Biochemist: The target is a Zn-dependent hydrolase.

Target sequence: MIKEMLKKIEWLGHDGFRIKSSLTLYFDPYQIKPGPAADFIFISHPHFDHCSPEDIDKIKEEDTIIVTEEESAKKLSGRIEVMKPGDEKVFKDIKVKAVSAYNIGKTFHTKEKGWLGFVVEVEGVRIYHAGDTDFIPEMEEIRADIAFLPVSGTYVMTADEAVKAALTIKPQIAIPMHYGAIVGTETDADRFAKALEGKIEVVILPKEDK

Starting minibinder: MTEEQREEILKQYRVLEELFKDRENLKKEVREAIEAGNGEEALEKTRRLNYNYRITVQTFEKLLELVEESIQ

This is the structural model for those sequences.
Amino acid sequence: MIKEMLKKIEWLGHDGFRIKSSLTLYFDPYQIKPGPAADFIFISHPHFDHCSPEDIDKIKEEDTIIVTEEESAKKLSGRIEVMKPGDEKVFKDIKVKAVSAYNIGKTFHTKEKGWLGFVVEVEGVRIYHAGDTDFIPEMEEIRADIAFLPVSGTYVMTADEAVKAALTIKPQIAIPMHYGAIVGTETDADRFAKALEGKIEVVILPKEDK
Amino acid sequence: MTEEQREEILKQYRVLEELFKDRENLKKEVREAIEAGNGEEALEKTRRLNYNYRITVQTFEKLLELVEESIQ
Repeated sequence: MIKEMLKKIEWLGHDGFRIKSSLTLYFDPYQIKPGPAADFIFISHPHFDHCSPEDIDKIKEEDTIIVTEEESAKKLSGRIEVMKPGDEKVFKDIKVKAVSAYNIGKTFHTKEKGWLGFVVEVEGVRIYHAGDTDFIPEMEEIRADIAFLPVSGTYVMTADEAVKAALTIKPQIAIPMHYGAIVGTETDADRFAKALEGKIEVVILPKEDK
Repeated sequence: MTEEQREEILKQYRVLEELFKDRENLKKEVREAIEAGNGEEALEKTRRLNYNYRITVQTFEKLLELVEESIQ
């Protein structure tokens, strides 16, 4: 089941992902090409590299549900579901849990903003998109089969911090993100993968061009 | 201006201050990479510098919004 879901996951660059399951899910689409219409679009927080109305418009249709936090919701239009850390909602064929995403000791993403990561259960597989976060205590409570973790440092976890996060969450598969577009390089992903060798399977996805 | 409004405005100023400190360091790193002839490092640092400017603009837009709300 998890390996079959992995085949449906496409990395769109930075924190952007598309999952082409029975439903089409997007996470934080930014600088994407037009593509399949979304059933759900998850927006972690209002920064320009995650909440991009222009990119959302390339994949949004009348029935598309956008799931996000309060501040990003104000920048968007359409069918919007606002969630806070700790919220859980069942939408048709998916279960969504909003979780905290924040920095420790930095001001770029503060906890009081209520900015989000998401745990989405689709086709029986729990997928964690961490958003822009440091390694935070709430991760001890996260249960996921596949985890998308930022690795580029400065505004998010470094690769080394993301290793600690992965070992805490213990997903079957960890996928590094937040590199190779605006900040970070493939070296960050390689360092993350090397450190988890023999402990957690790391899959470094190629950027989907289309 | 309420105390809550003032605190939120000051938080945005603290974000700007941190962005300004980061920017000065990035400018130095870009210059050093160029002087050393390290094109790959220069490119990476320039991308980080560009990101810093874009987040700064977004932070000022939030600050402007908060200040405008505080005088209504």

Structural biologist: All structures and binding effects here, however plausible, are computed rather than measured.

Biochemist: What happens with the binder mutations E44S and I55T?

Structural biologist: In helix 2, Glu44 rests against target Thr185, and Ile55 against target His47 and Phe48. The mutant is predicted to bind worse, with no reliable pose. Threonine may cover those rings poorly, but either mutation could be responsible.

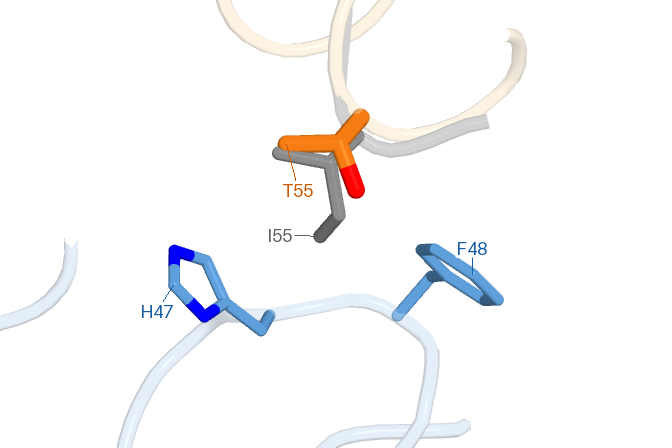
I55T beside target His47 and Phe48, with the old side chain gray, the new one orange and target residues blue. In every panel, a dashed line is a polar contact in that particular model; the text counts only contacts that most of the models share.

Biochemist: And E44V with Q58R?

Structural biologist: Glu44 touches target Thr185, while Gln58, further along helix 2, contacts target His47 and hydrogen-bonds to the backbone of Pro46 and Phe48. This pair is inferior by the score, and its placement is uncertain. Arginine may fit that loop badly, though its effect isn't isolated.

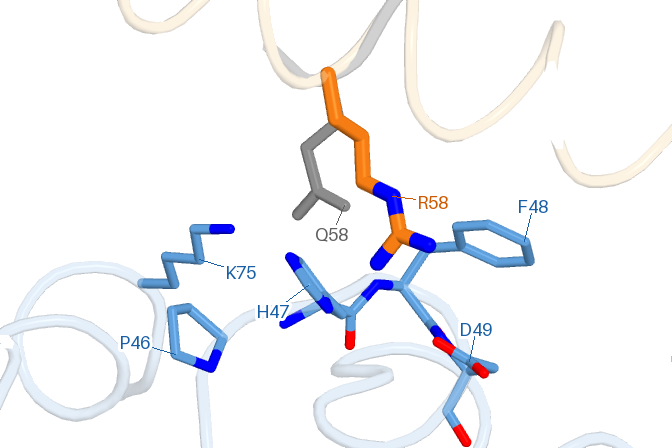
Q58R overlaid on the earlier pose, near target Pro46, His47 and Phe48.

Biochemist: What about E18F?

Structural biologist: Glu18, in helix 1, touches and hydrogen-bonds to target Thr107. The mutation is predicted to be damaging. No dependable pose emerges, but phenylalanine cannot form that bond, which may explain the loss.

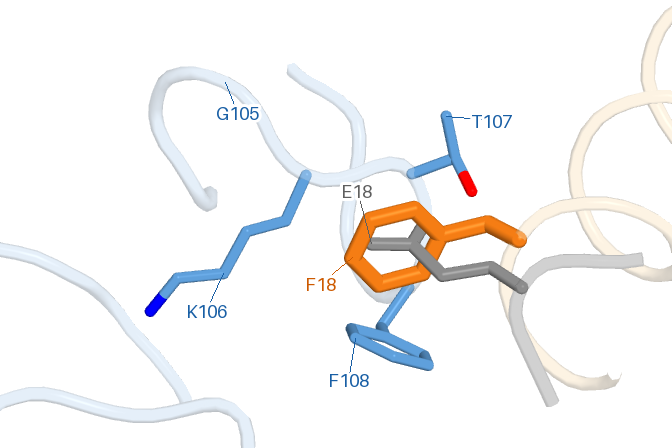
E18F near target Lys106, Thr107 and Phe108.

Biochemist: How do K11R and V15Y fare together?

Structural biologist: In helix 1, Lys11 only grazes target Glu112, as Val15 does target Thr107. This mutant is a better predicted binder and becomes the best design so far. Arg11 makes no lasting contact, whereas Tyr15 lies against target Phe108 and hydrogen-bonds to its backbone and to His47. Those contacts may help, though both mutations arrive together.

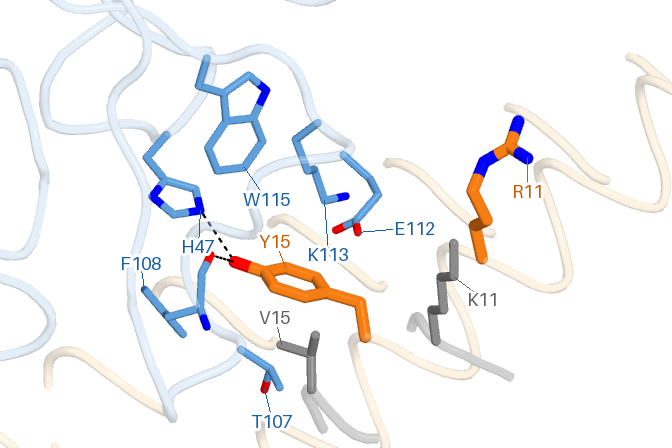
V15Y and K11R near target His47, Phe108 and Glu112.

Biochemist: Keeping both, what does I55M do?

Structural biologist: Ile55 sits against target His47 and Phe48. The change is computed to be unfavorable. Met55 touches the same rings, but binder Tyr15 loses its contacts with them and leans on target Lys113. The two side chains may compete for space.

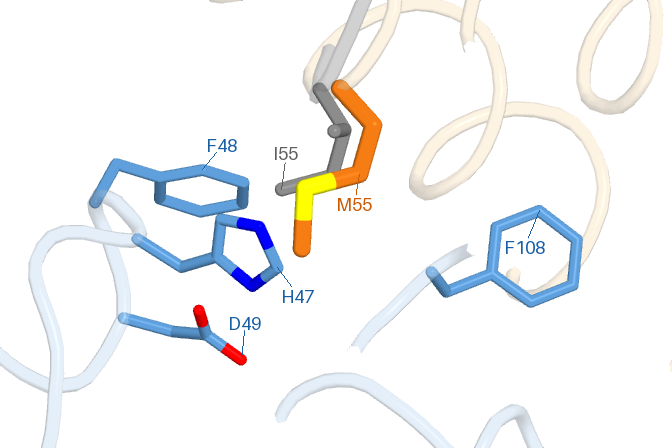
I55M beside target His47, Phe48 and Phe108.

Biochemist: And D22E with I71L?

Structural biologist: Asp22, in helix 1, touches and hydrogen-bonds to target Tyr155; Ile71, ending helix 2, has no stable partner on the target. The mutant is a poorer predicted binder. Glu22 keeps those contacts and Leu71 adds none, but binder Asn52 loses its hydrogen bond to Tyr155. Perhaps the longer acid disturbs that arrangement.

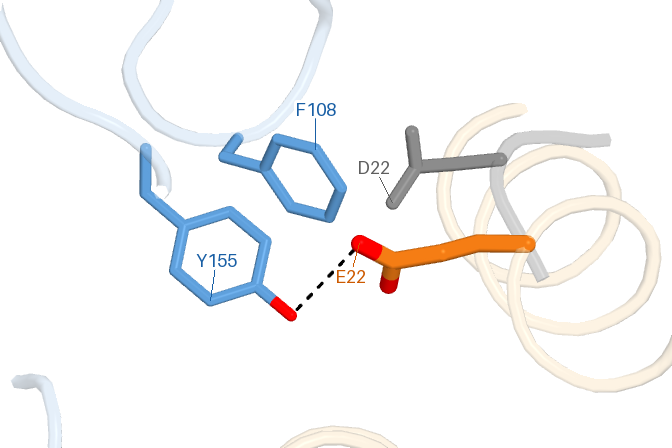
D22E near target Phe108 and Tyr155.

Biochemist: What comes of E44Y with R54N?

Structural biologist: Glu44 now just brushes target Thr154, Gly184 and Thr185. Arg54, in helix 2, hydrogen-bonds to target Tyr30 and lies along Phe48. The pair is predicted to bind far worse, without a trustworthy pose. Asparagine probably lacks arginine's reach, although the bulky tyrosine could also contribute.

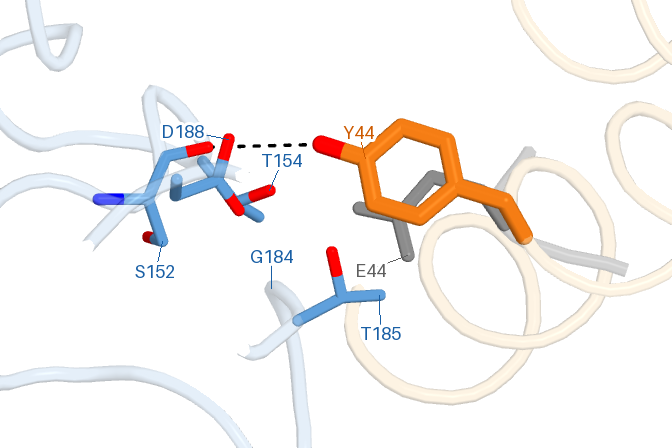
E44Y near target Thr154, Gly184 and Thr185.

Biochemist: How about Y51F and Q58T?

Structural biologist: Tyr51, in helix 2, nestles among target Phe48, Asp49, Thr154, Tyr155, Ile182 and Val183, hydrogen-bonding to Asp49. Gln58 bonds to the target backbone at Pro46 and Phe48. By the score, this mutant is far inferior, and it cannot be placed reliably. Phenylalanine lacks the hydroxyl and threonine is short, so both sites may lose hydrogen bonds.

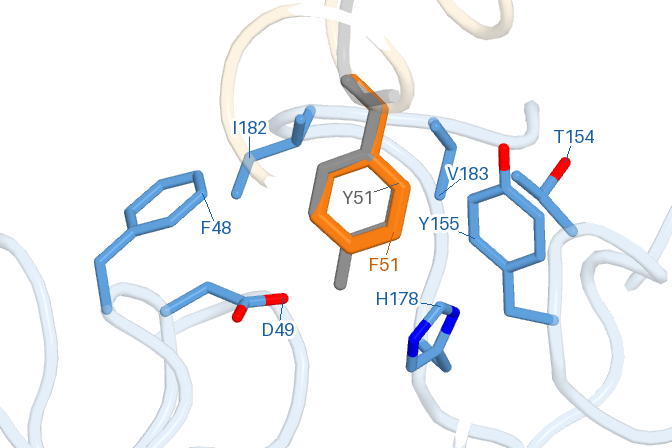
Y51F among target Phe48, Asp49, Tyr155 and Ile182.

Biochemist: What does Y15V do alone?

Structural biologist: Tyr15 bonds to target His47 and the Phe108 backbone. Restoring valine is predicted to be severely damaging, and the pose becomes uncertain. Since Arg11 remains, tyrosine probably supplies the earlier gain.

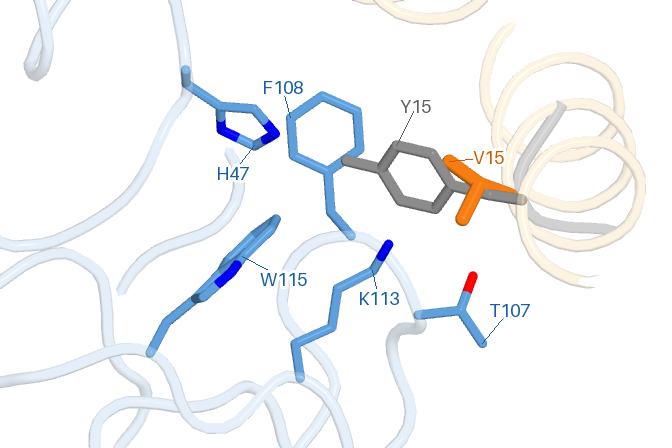
Y15V overlaid on the earlier pose, near target His47, Thr107 and Phe108.

Biochemist: And Q58T alone?

Structural biologist: Besides its backbone bonds, Gln58 touches target His47 and Phe48. The mutant is a much poorer predicted binder, with no settled pose. A short, branched side chain probably cannot reach this loop. This mutation could account for the loss when paired with Y51F, leaving the value of the Tyr51 hydroxyl unresolved.

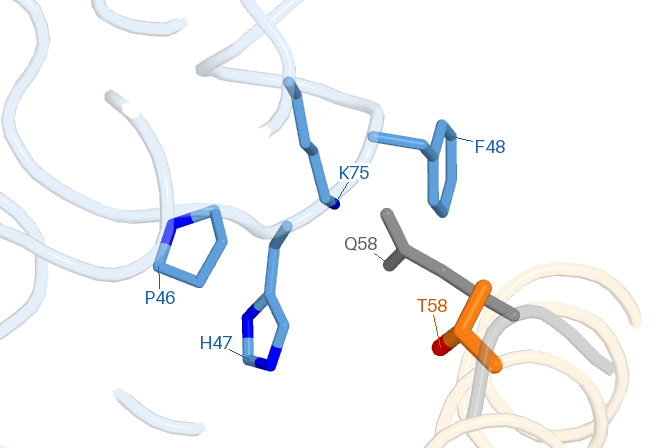
Q58T beside target Pro46, His47 and Phe48.

Biochemist: What happens with E18L?

Structural biologist: Glu18 hydrogen-bonds to target Thr107. Leucine is computed to be unfavorable. It still touches Thr107 but forms no bond, and binder Arg54 loses its bond to target Tyr30. Together with E18F, this suggests that hydrophobic contact cannot replace a polar partner here.

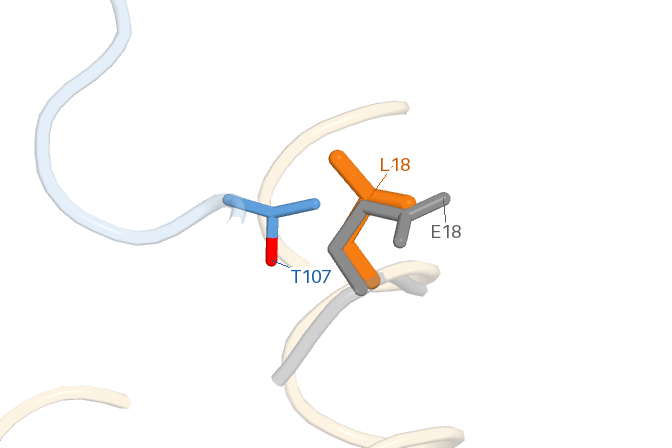
E18L beside target Thr107.

Biochemist: What about L26I with I55L?

Structural biologist: Leu26, in helix 1, skims target Tyr155, and Ile55 meets target His47 and Phe48. The pair is predicted to be tolerated, with essentially no change, and isn't carried forward. Ile26 remains peripheral, while Leu55 keeps both contacts and adds Tyr155. These conservative swaps seem to preserve the fit.

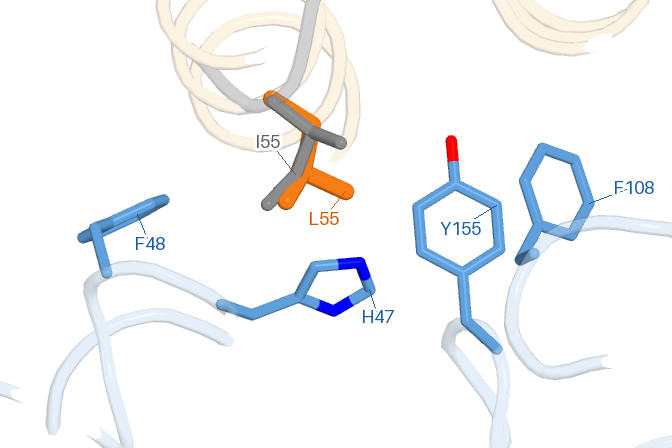
I55L near target His47, Phe48 and Tyr155.

Biochemist: And Y15V together with I55M?

Structural biologist: Tyr15 engages target His47 and Phe108, and Ile55 target His47 and Phe48. The combination is predicted to bind far better and becomes the best design so far, although each mutation alone is inferior by the score. Val15 rests on target Thr107, and Met55 on His47 and Phe48. Binder Glu18 gains a bond to the Thr107 backbone and contact with Phe108, while binder Glu8 forms a salt bridge with target Lys113. A small residue at 15 plausibly lets methionine settle in without crowding.

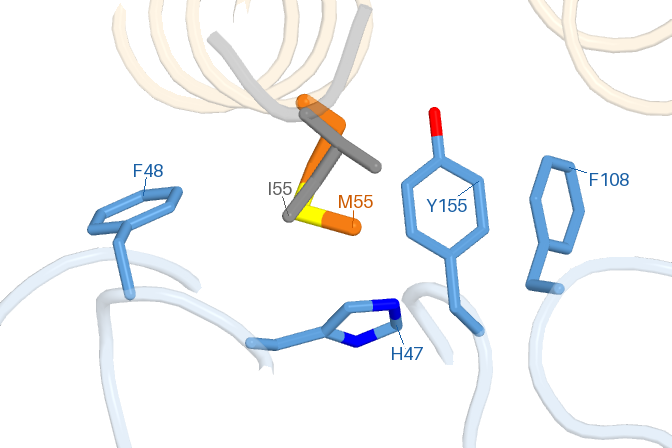
I55M near target His47, Phe48, Phe108 and Tyr155.

Biochemist: From there, what does Q58W do?

Structural biologist: Gln58 touches target His47 and Phe48 and bonds to the backbone of Pro46 and Phe48. Tryptophan is superior by the score and is kept. It retains the Pro46 bond and spreads over all three residues. Its broad ring probably repays the lost Phe48 bond, while its NH can still serve as a donor.

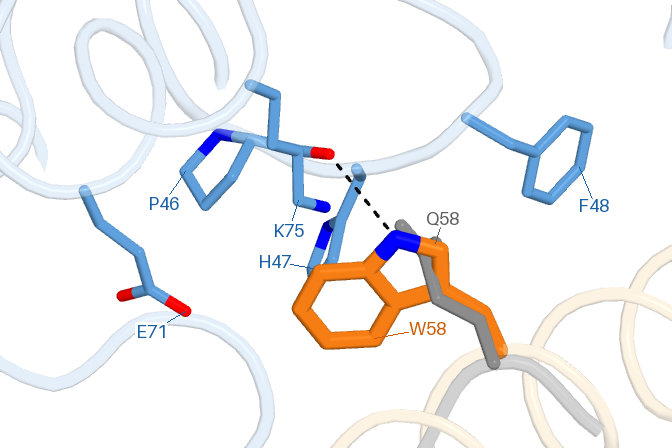
Q58W beside target Pro46, His47 and Phe48.

Biochemist: How do Y51I and W58M fare?

Structural biologist: Tyr51 fills the site around target Asp49, Tyr155 and Ile182, and Trp58 covers target Pro46 through Phe48. Replacing both is computed to be strongly unfavorable, with no convincing pose. Lost aromatic surface and hydrogen bonds are likely causes, but the two effects can't be separated.

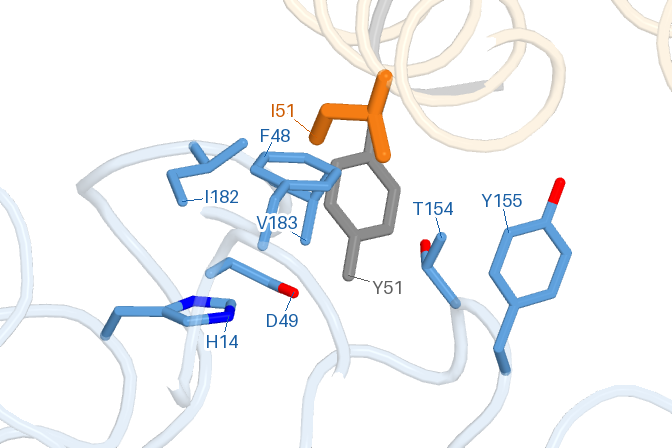
Y51I overlaid on the earlier pose, among target Phe48, Asp49, Tyr155 and Ile182.

Biochemist: And V15F?

Structural biologist: Val15 touches target Thr107. The mutant is predicted to bind much worse. Phe15 contacts target Thr107 and Phe108, but binder Glu18 loses its bonds to the former and its contact with the latter. With Met55 present, a ring here seems to displace a more useful neighbor.

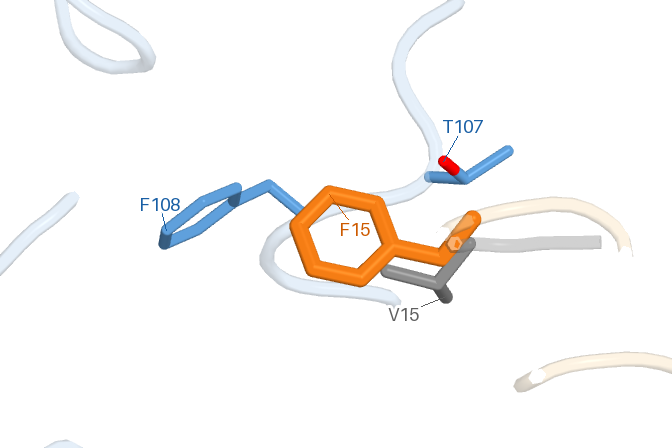
V15F beside target Thr107 and Phe108.

Biochemist: Which design is best overall?

Structural biologist: The one carrying K11R, I55M and Q58W. It is a far better predicted binder than the start, with a confidently modelled interface.

Its sequence: MTEEQREEILRQYRVLEELFKDRENLKKEVREAIEAGNGEEALEKTRRLNYNYRMTVWTFEKLLELVEESIQ

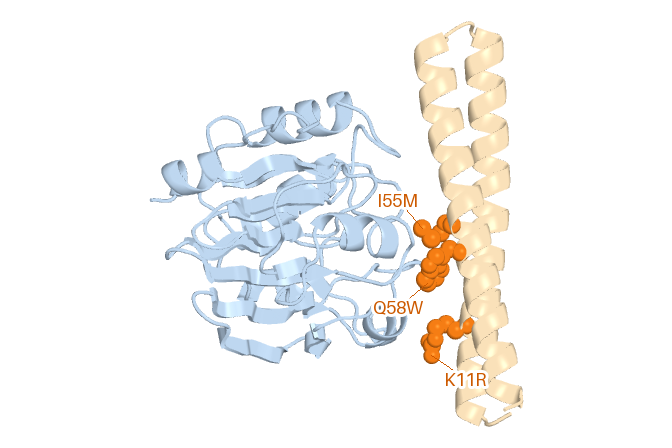
The whole complex, with the target pale blue, the binder pale orange and side chains that differ from the start as orange spheres.

Biochemist: What does this target want from a binder?

Structural biologist: The predictions favor two helices lying against the target's loops. On helix 2, that means tyrosine at 51 reaching target Asp49, methionine at 55 against target His47 and Phe48, and tryptophan at 58 combining broad contact with a backbone bond. Around them, binder Arg48, Asn52, Arg54 and Lys62 provide polar partners for target Thr154, Tyr155, Tyr30 and Glu71, respectively.

On helix 1, they favor Glu18 bonding to target Thr107 and Asp22 to target Tyr155, supported by hydrophobic Leu19 and the Glu8 salt bridge. Binder positions 15 and 55 are best chosen together: tyrosine suits isoleucine, but valine with methionine ranks higher. The predictions argue against an aromatic residue at 15 alongside Met55, hydrophobic replacements for Glu18, and threonine at 58. Less certainly, because those mutations come only in pairs, they also discourage shrinking Tyr51 or Arg54.